# Fitting a minibinder to a PqqD family chaperone

The site on this PqqD family peptide modification chaperone, from Niveispirillum sp. SYP-B3756, poses a mixed chemical problem. A binder must cover nonpolar side chains on both strands and helices while accommodating the acidic groups and exposed backbone among them.

Target sequence: MFLLQTGAIMTITSETRISQASPPPLFSEVDDEVVMLDVISGCYYNLDPVGSDIWKRLQNVMSVGELCAALQRDYNADAETIQHDVIPWLDQMLERDLIIIIN

Starting minibinder, 92 residues: MKKENYLEIEVPVEHEGKTYEVTIRYDKKTLIVEIESDFSEKSRLKLFMKLIKEGYPKLSEEEKIKVSELMAEAMVKGKFQRLGLKIKKEKK

A model of the two together, with the target as the first chain:
Amino acid sequence: MFLLQTGAIMTITSETRISQASPPPLFSEVDDEVVMLDVISGCYYNLDPVGSDIWKRLQNVMSVGELCAALQRDYNADAETIQHDVIPWLDQMLERDLIIIIN
Amino acid sequence: MKKENYLEIEVPVEHEGKTYEVTIRYDKKTLIVEIESDFSEKSRLKLFMKLIKEGYPKLSEEEKIKVSELMAEAMVKGKFQRLGLKIKKEKK
């Protein structure tokens, strides 16, 4: 019997390269927050201000390490805090096909 | 002006014993989108209007219909998911 692993996490390392899905969902920005509609699922997603910042950076391919380093420079948080916060958020975005891994 | 120059989508959405009307009109010549609704939650309606107005040019006519129905249902029934981080935006 094959089991579908709900919430299965791809192995993300600092070398993993990611970008917005192509084509991206329909999105707009309201008051420094990105709002999206996934036309397949019919769900609205609202990214908070930090998530919206990350979303916009991912218009270009970045490694997770590059992303975390950029966030460490721009936000008052240490590297461990950023990694512990950002990686689960990236997993949520990957699960919803809002971002993709570039090989 | 003939209706063939407009796309009009009327989406009745039933939720908790009430029917809300959402109407989207798209003028194919001017490319202007107009939205009318009796839905009472203003912040969600404003968000819906913004997404529809900015998204429509990227959609085929068939996609416009499907997306409008899905988005109206999500707006009324509350199919919203917030994706946030613990890190908060602060001025540097």

The structures are modelled, and every effect described is a computed judgment of the interface, untested by experiment.

Two binder helices lie over the target's strands, while a binder strand pairs with target Y44 to D48 and leads into a tail along the target's helices. Each candidate is compared with the baseline, the best design so far.

## The paired strand and the helical face

The first candidate is R82H/G84Y. Binder R82 forms a salt bridge with target E33 and a hydrogen bond with N46, while G84 only grazes target D48 and W89. The pair is predicted to be deleterious. No reliable pose emerges, so lost charge pairing and added bulk are only possible explanations.

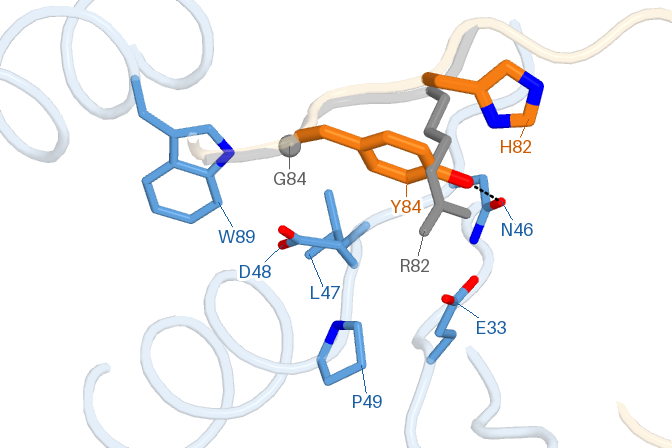
R82H/G84Y near target E33, N46, D48 and W89, with old side chains gray, new ones orange and target residues blue. Each close-up shows one of several predicted models, with close polar atoms joined by dashes; the description keeps to bonds found in a majority of the models.

E54F/L70K replaces a glutamate hydrogen-bonded to target S28 and a leucine resting on target V39. The predicted effect is neutral. F54 hardly reaches the serine, but K70 still lies against the valine, suggesting that lysine's hydrocarbon stem can stand in for leucine.

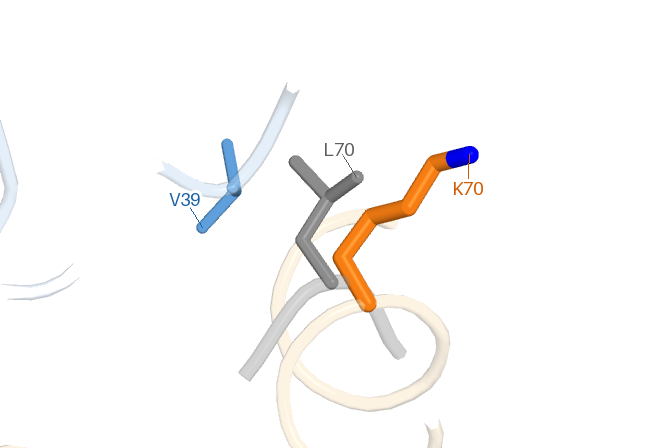
L70K beside target V39, with the old binder superimposed on the new pose.

In L47K/L70K/Q81I, the outgoing leucines touch target V35 and V39, respectively. Binder Q81 pairs through its backbone with target Y44 and N46, lies on Y45 and hydrogen-bonds to R96. This candidate is predicted to be strongly beneficial, and all three changes enter the baseline.

K47 covers target V30 and V35, with a salt bridge to E33 and a hydrogen bond to N46: a long stem with a charged tip plausibly suits this mixed surface. I81, a good strand former, keeps the pairing and the Y45 contact. K70 shifts to target Y44, and binder K46 gains a salt bridge with target D31. No single change can be credited.

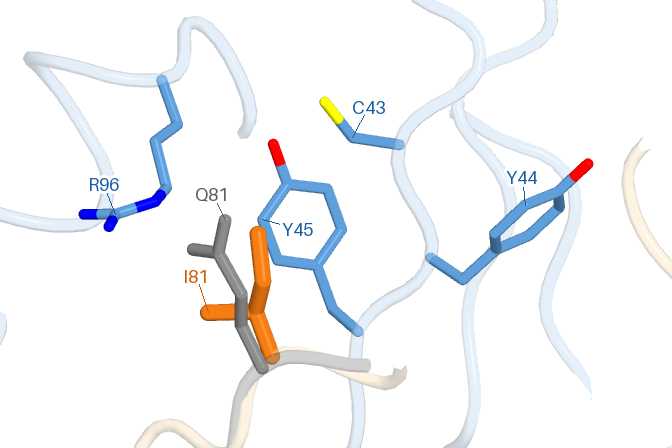
Q81I among target C43, Y44, Y45 and R96.

Next comes E54D/G55H, at the glutamate bonded to target S28 and a glycine that scarcely meets target L26. The prediction is beneficial, and both changes are carried forward. D54 keeps the serine bond, while H55 lies against target L26 and F27 and hydrogen-bonds to the F27 backbone. A polar ring probably fills space that glycine leaves empty, although binder K47 loses its salt bridge.

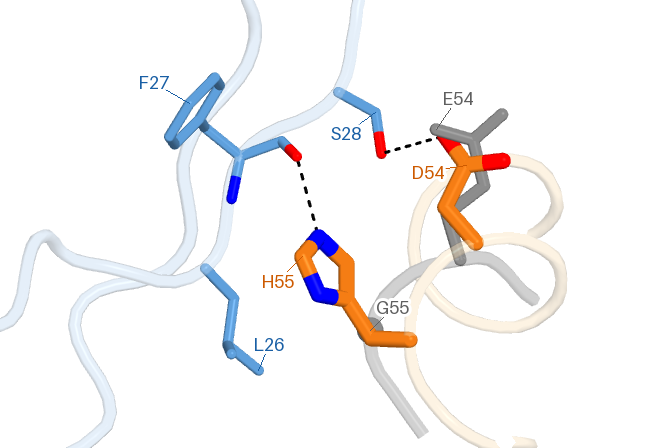
E54D/G55H beside target L26, F27 and S28.

## The tail and neighboring contacts

K50H/L85K alters a lysine on target V30 and a leucine nestled among target V50, I54, D85, V86 and W89. Together they are predicted to be deleterious. H50 keeps the valine contact, but K85 leaves the pocket and only brushes target D48. The cost of burying a charge is a likely reason.

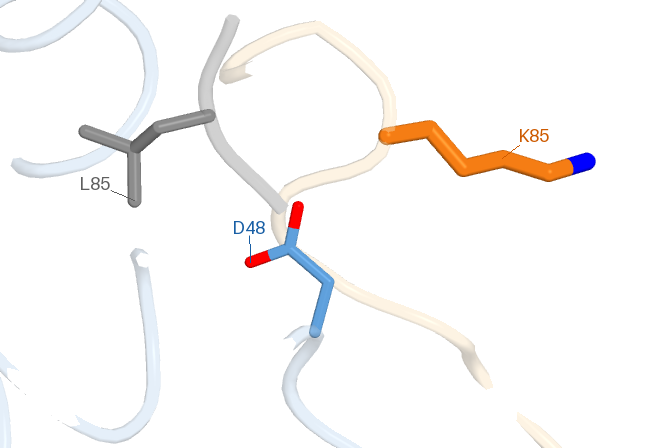
L85K near target D48, with the old binder superimposed on the new pose.

Binder K79 skims target Y44, and I81 rests on target C43 and Y45. Changing them in K79E/I81A gives a deleterious prediction. E79 gains a backbone bond to target Y44 and A81 preserves the strand pairing, but the C43 contact disappears. Alanine may cover too little surface.

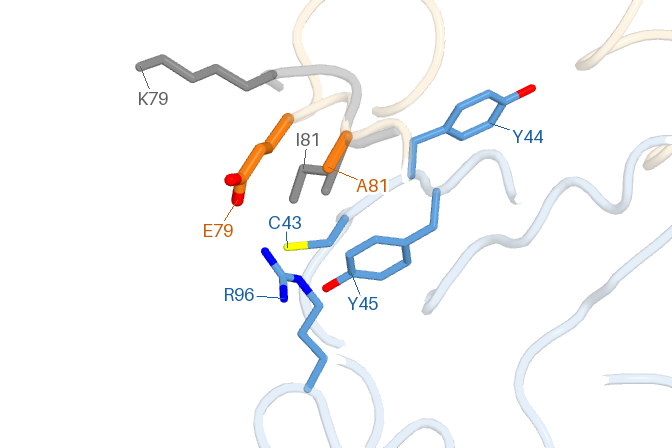
I81A among target C43, Y44, Y45 and R96.

K70P/K91M replaces the helical lysine on target V39 and a tail lysine with no lasting contact. The combination is predicted to be deleterious. M91 finds target Y75, but P70 barely reaches V39 and G42. Proline lacks the amide hydrogen needed within a helix and may distort this one.

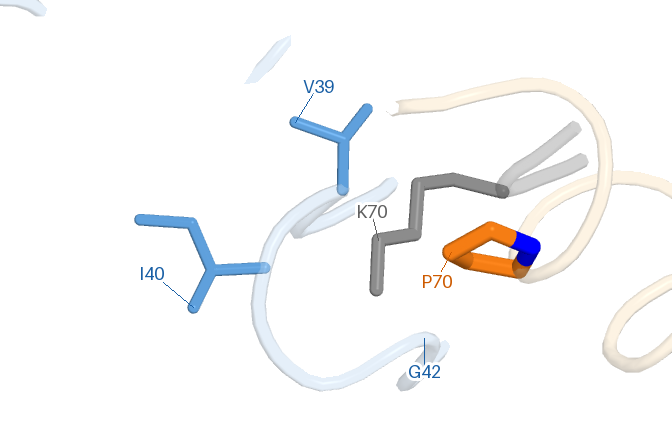
K70P near target V39, I40 and G42.

In L51I/H55F, the leucine initially touches target F27, S28, V35 and Y44, and the histidine packs on target L26 and F27 and bonds to the latter's backbone. A strongly deleterious effect is predicted. F55 retains the packing but cannot make the hydrogen bond, while I51 trades target F27 and S28 for M36. Both the missing bond and isoleucine's branching close to the helix backbone could contribute.

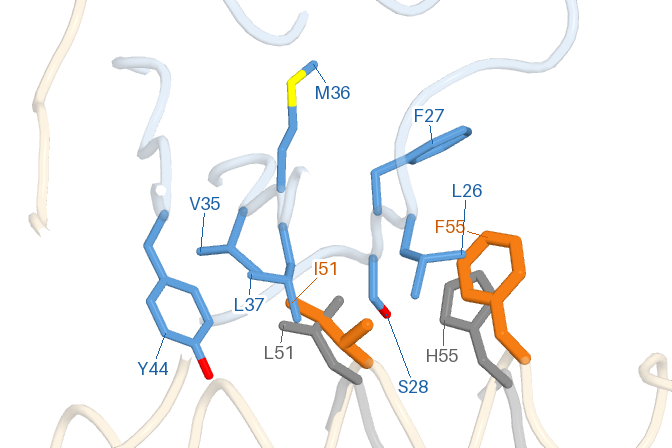
L51I/H55F with target L26, F27, S28, V35, M36 and Y44.

## Along the strand edge

I81Q/G84Y/K86R changes the isoleucine on target C43 and Y45, the glycine near target D48, and a lysine contacting target D85. The set is predicted to be neutral. Q81 regains its bond to target R96 and Y84 settles on target L47 and D48, while R86 makes little contact and binder R82 loses its partners. Gains may offset losses; evidently neither isoleucine at 81 nor the R82 salt bridge is indispensable in this setting.

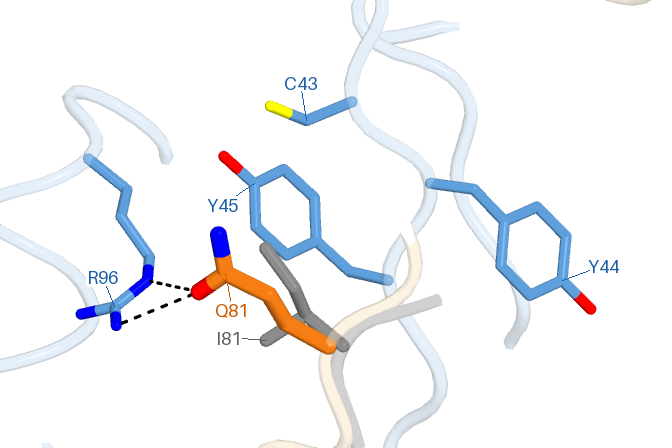
I81Q beside target C43, Y44, Y45 and R96.

K77N/R82Y/L85K involves a lysine without steady contacts, the arginine paired with target E33, and the pocket leucine. The result is predicted to be deleterious. N77 stays clear of the target, Y82 replaces the salt bridge with a hydrogen bond, and K85 again leaves the pocket. Lost nonpolar burial probably contributes.

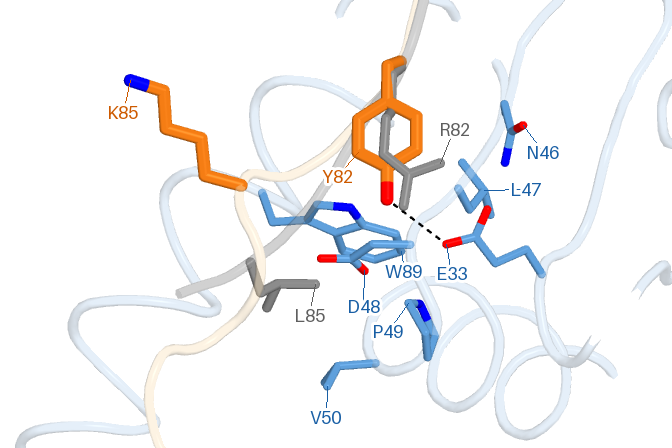
R82Y/L85K near target E33, N46, D48, V50 and W89.

Before K47I/F80M/K91Y, binder K47 contacts target V30, V35, Y44 and N46, F80 rests on target Y44, and K91 has no steady partner. Here the prediction is neutral. I47 keeps only V35, M80 spreads across target Y44, Y45 and N46, and Y91 grazes target N76. The methionine may compensate, or the lysine's extra contacts may count for little.

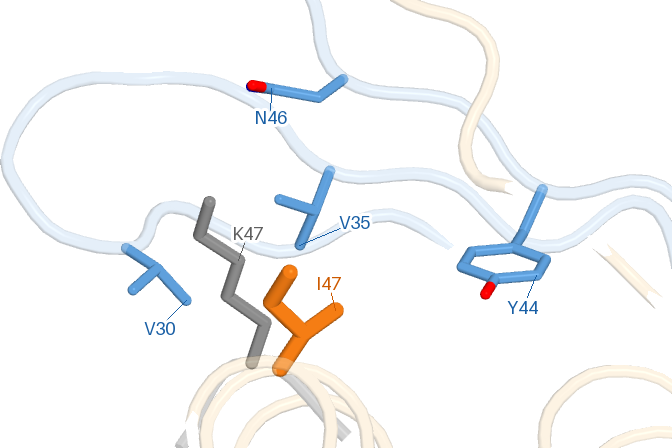
K47I with target V30, V35, Y44 and N46.

K70L/F80Y restores the original leucine in place of the lysine on target V39 and adds a hydroxyl to the ring on target Y44. The pair is predicted to be beneficial and becomes the baseline. L70 now sits on target L37 and G42, Y80 reaches both Y44 and N46, and binder K66 takes over V39, bonding to its backbone. Better nonpolar coverage is plausible, but lysine was tolerated earlier, so the tyrosine may matter as much.

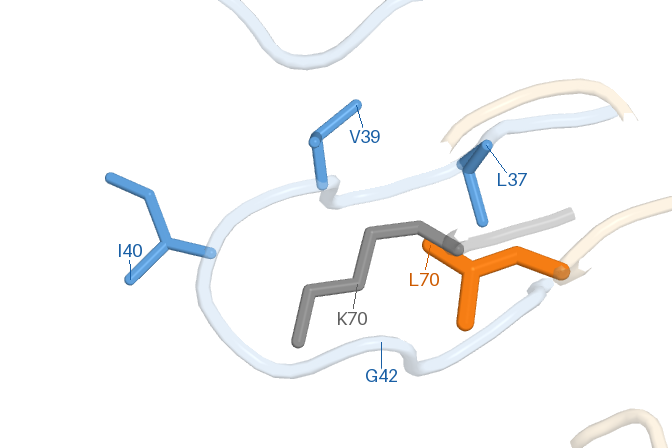
K70L among target L37, V39, I40 and G42.

D54L/I81S/K89Y replaces the aspartate bonded to target S28, the isoleucine on target Y45, and a lysine salt-bridged to target D32. This set is predicted to be strongly deleterious. L54 loses the bond, S81 keeps its pairing and Y45 contact, and Y89 moves to target V50, Y75, I82 and D85. Binder K46 also loses its bridge to target D31. Lost charge pairs and a small, polar strand residue may add up; losing the S28 bond was tolerated earlier.

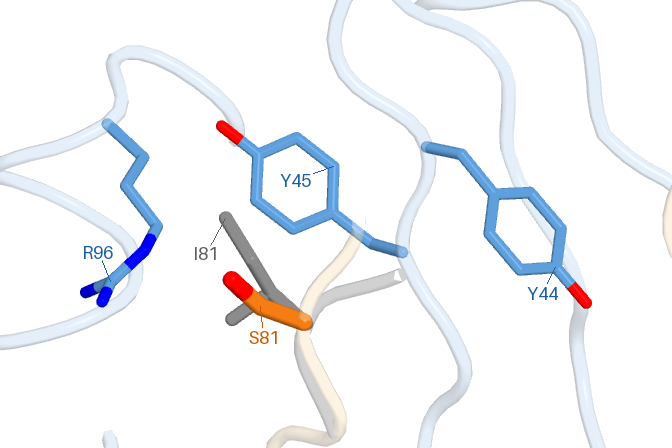
I81S beside target Y44, Y45 and R96.

R44N/R82Y/L85K removes an arginine with no steady contact, the arginine bridging to target E33, and the pocket leucine. The predicted effect is strongly deleterious. N44 barely meets target N46, and Y82 hydrogen-bonds to E33. This time K85 stays against target V50 and W89 and bonds to the D85 backbone, but misses I54 and V86. Even when accommodated, lysine seems a poor replacement for leucine.

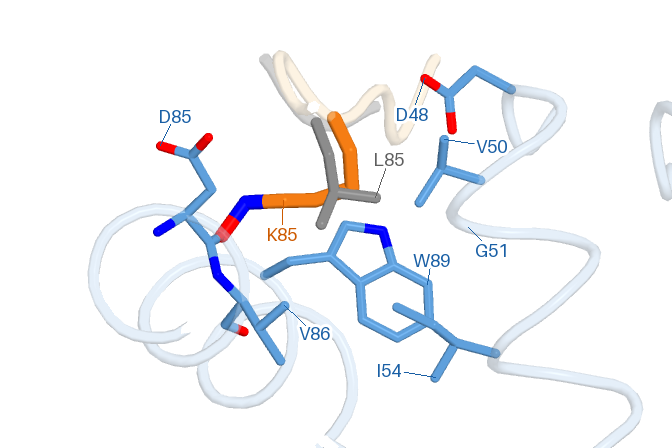
L85K among target D48, V50, I54, D85, V86 and W89.

In V67F/Y80I/G84Y, the outgoing valine touches target L26 and L37, the tyrosine covers target Y44 and N46, and the glycine skims target D48 and W89. The candidate is predicted to be deleterious. F67 keeps the same partners, I80 loses N46, and Y84 bonds to N46 while lying on target L47 and D48. Binder M71 loses target L37, hinting that the larger F67 disturbs its neighbors.

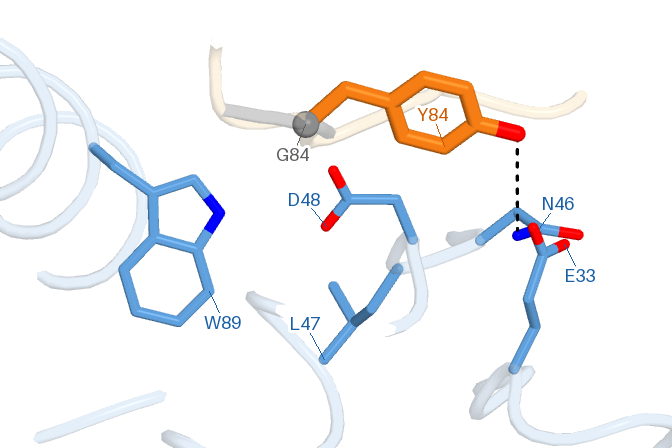
G84Y near target E33, N46, L47, D48 and W89.

## The two flanks of the site

K50Y/K86N/I87R changes lysines on target V30 and D85, respectively, and an isoleucine against target Y75, I82 and D85. Its effect is predicted to be deleterious. Y50 retains V30, N86 disengages, and R87 forms a salt bridge with target D85 while leaving Y75 and I82. The new charge pair apparently cannot repay the lost packing and backbone bonds.

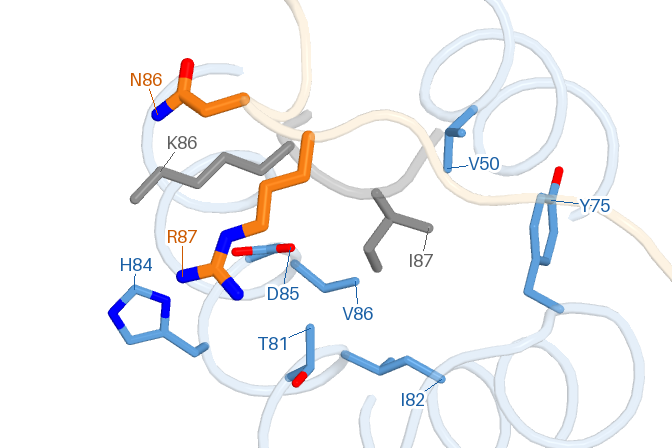
K86N/I87R near target Y75, I82 and D85.

L51I/H55A acts on the leucine now covering target V35, M36 and L37 and the histidine on target L26 and F27. The prediction is deleterious. I51 exchanges L37 for L26 and Y44, and A55 touches only L26. Losing F27 is a plausible cause, though the isoleucine may share responsibility.

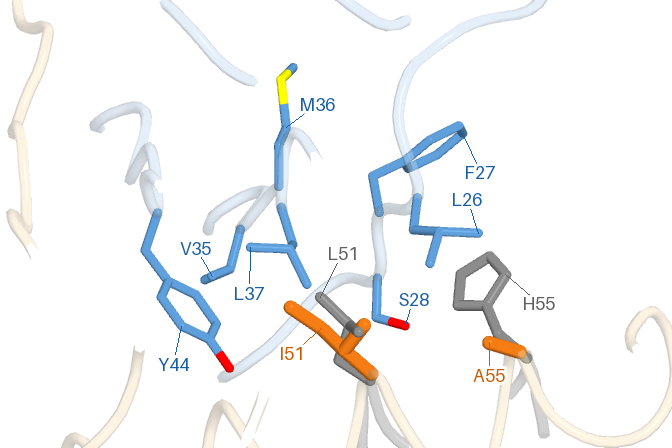
L51I/H55A with target L26, F27, V35, M36, L37 and Y44.

H55Q/R82S alters the same histidine and the arginine that engages target E33, N46 and D48. These changes are predicted to be deleterious. Q55 keeps the bond to the target F27 backbone but no longer packs on that residue, and S82 only brushes N46. The histidine's ring may matter alongside its hydrogen bond, but the shortened arginine could equally explain the result.

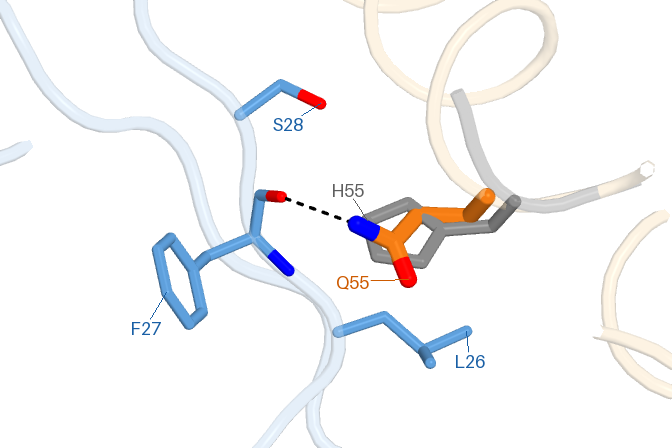
H55Q beside target L26, F27 and S28.

H55G/L70W/L85Q replaces the histidine on target L26 and F27, the leucine on target L37 and G42, and the pocket leucine. A strongly deleterious outcome is predicted. G55 loses nearly all contact, and W70 shifts to target V39, S41 and G42 as binder K66 loses V39. Q85 remains in the pocket, where burying a polar amide is probably costly.

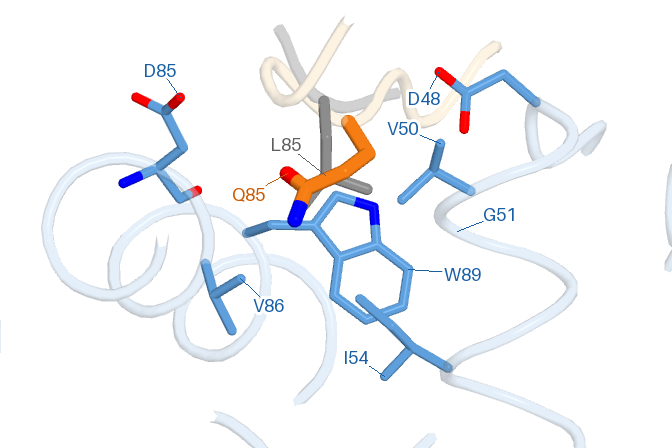
L85Q among target D48, V50, I54, D85, V86 and W89.

## The assembled interface

The best design overall comes from K70L/F80Y. It differs from the start by L47K/E54D/G55H/F80Y/Q81I, has a confidently modelled interface and is predicted to be a large improvement.

Final sequence: MKKENYLEIEVPVEHEGKTYEVTIRYDKKTLIVEIESDFSEKSRLKKFMKLIKDHYPKLSEEEKIKVSELMAEAMVKGKYIRLGLKIKKEKK

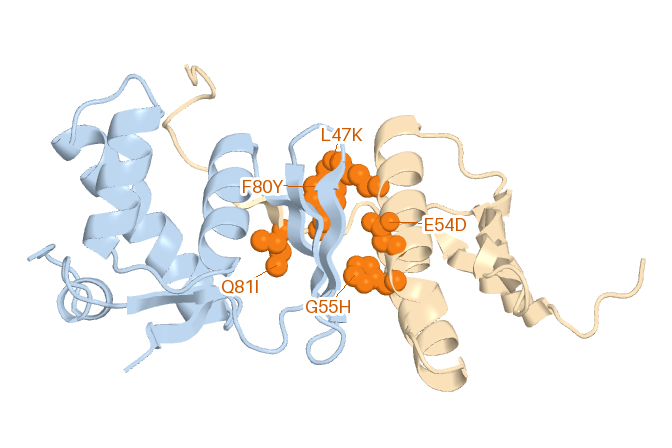
The final complex, with the target pale blue, the binder pale orange and side chains that differ from the start as orange spheres.

Because changes came in groups, the preferences are inferences. The predictions favor a binder strand, at 81 to 83, paired with the backbone of target Y44, N46 and D48. Isoleucine or glutamine suits 81, and a long basic side chain at 82 complements target E33. In the tail, they favor leucine at 85 for the pocket of target V50, I54, V86 and W89, and isoleucine at 87 against target Y75 and I82.

Over the target's strands, they favor leucine at binder 51 and histidine at 55, which both packs and hydrogen-bonds at target F27. Leucine at 70 covers target L37, and tyrosine at 80 spans target Y44 and N46. Lysines at binder 46 and 89 meet target D31 and D32, while 47 appears more tolerant.

The predictions argue against charged or polar residues at binder 85 and 87, very small ones at 81, proline or tryptophan at 70, and giving up either the ring or the hydrogen bond at 55.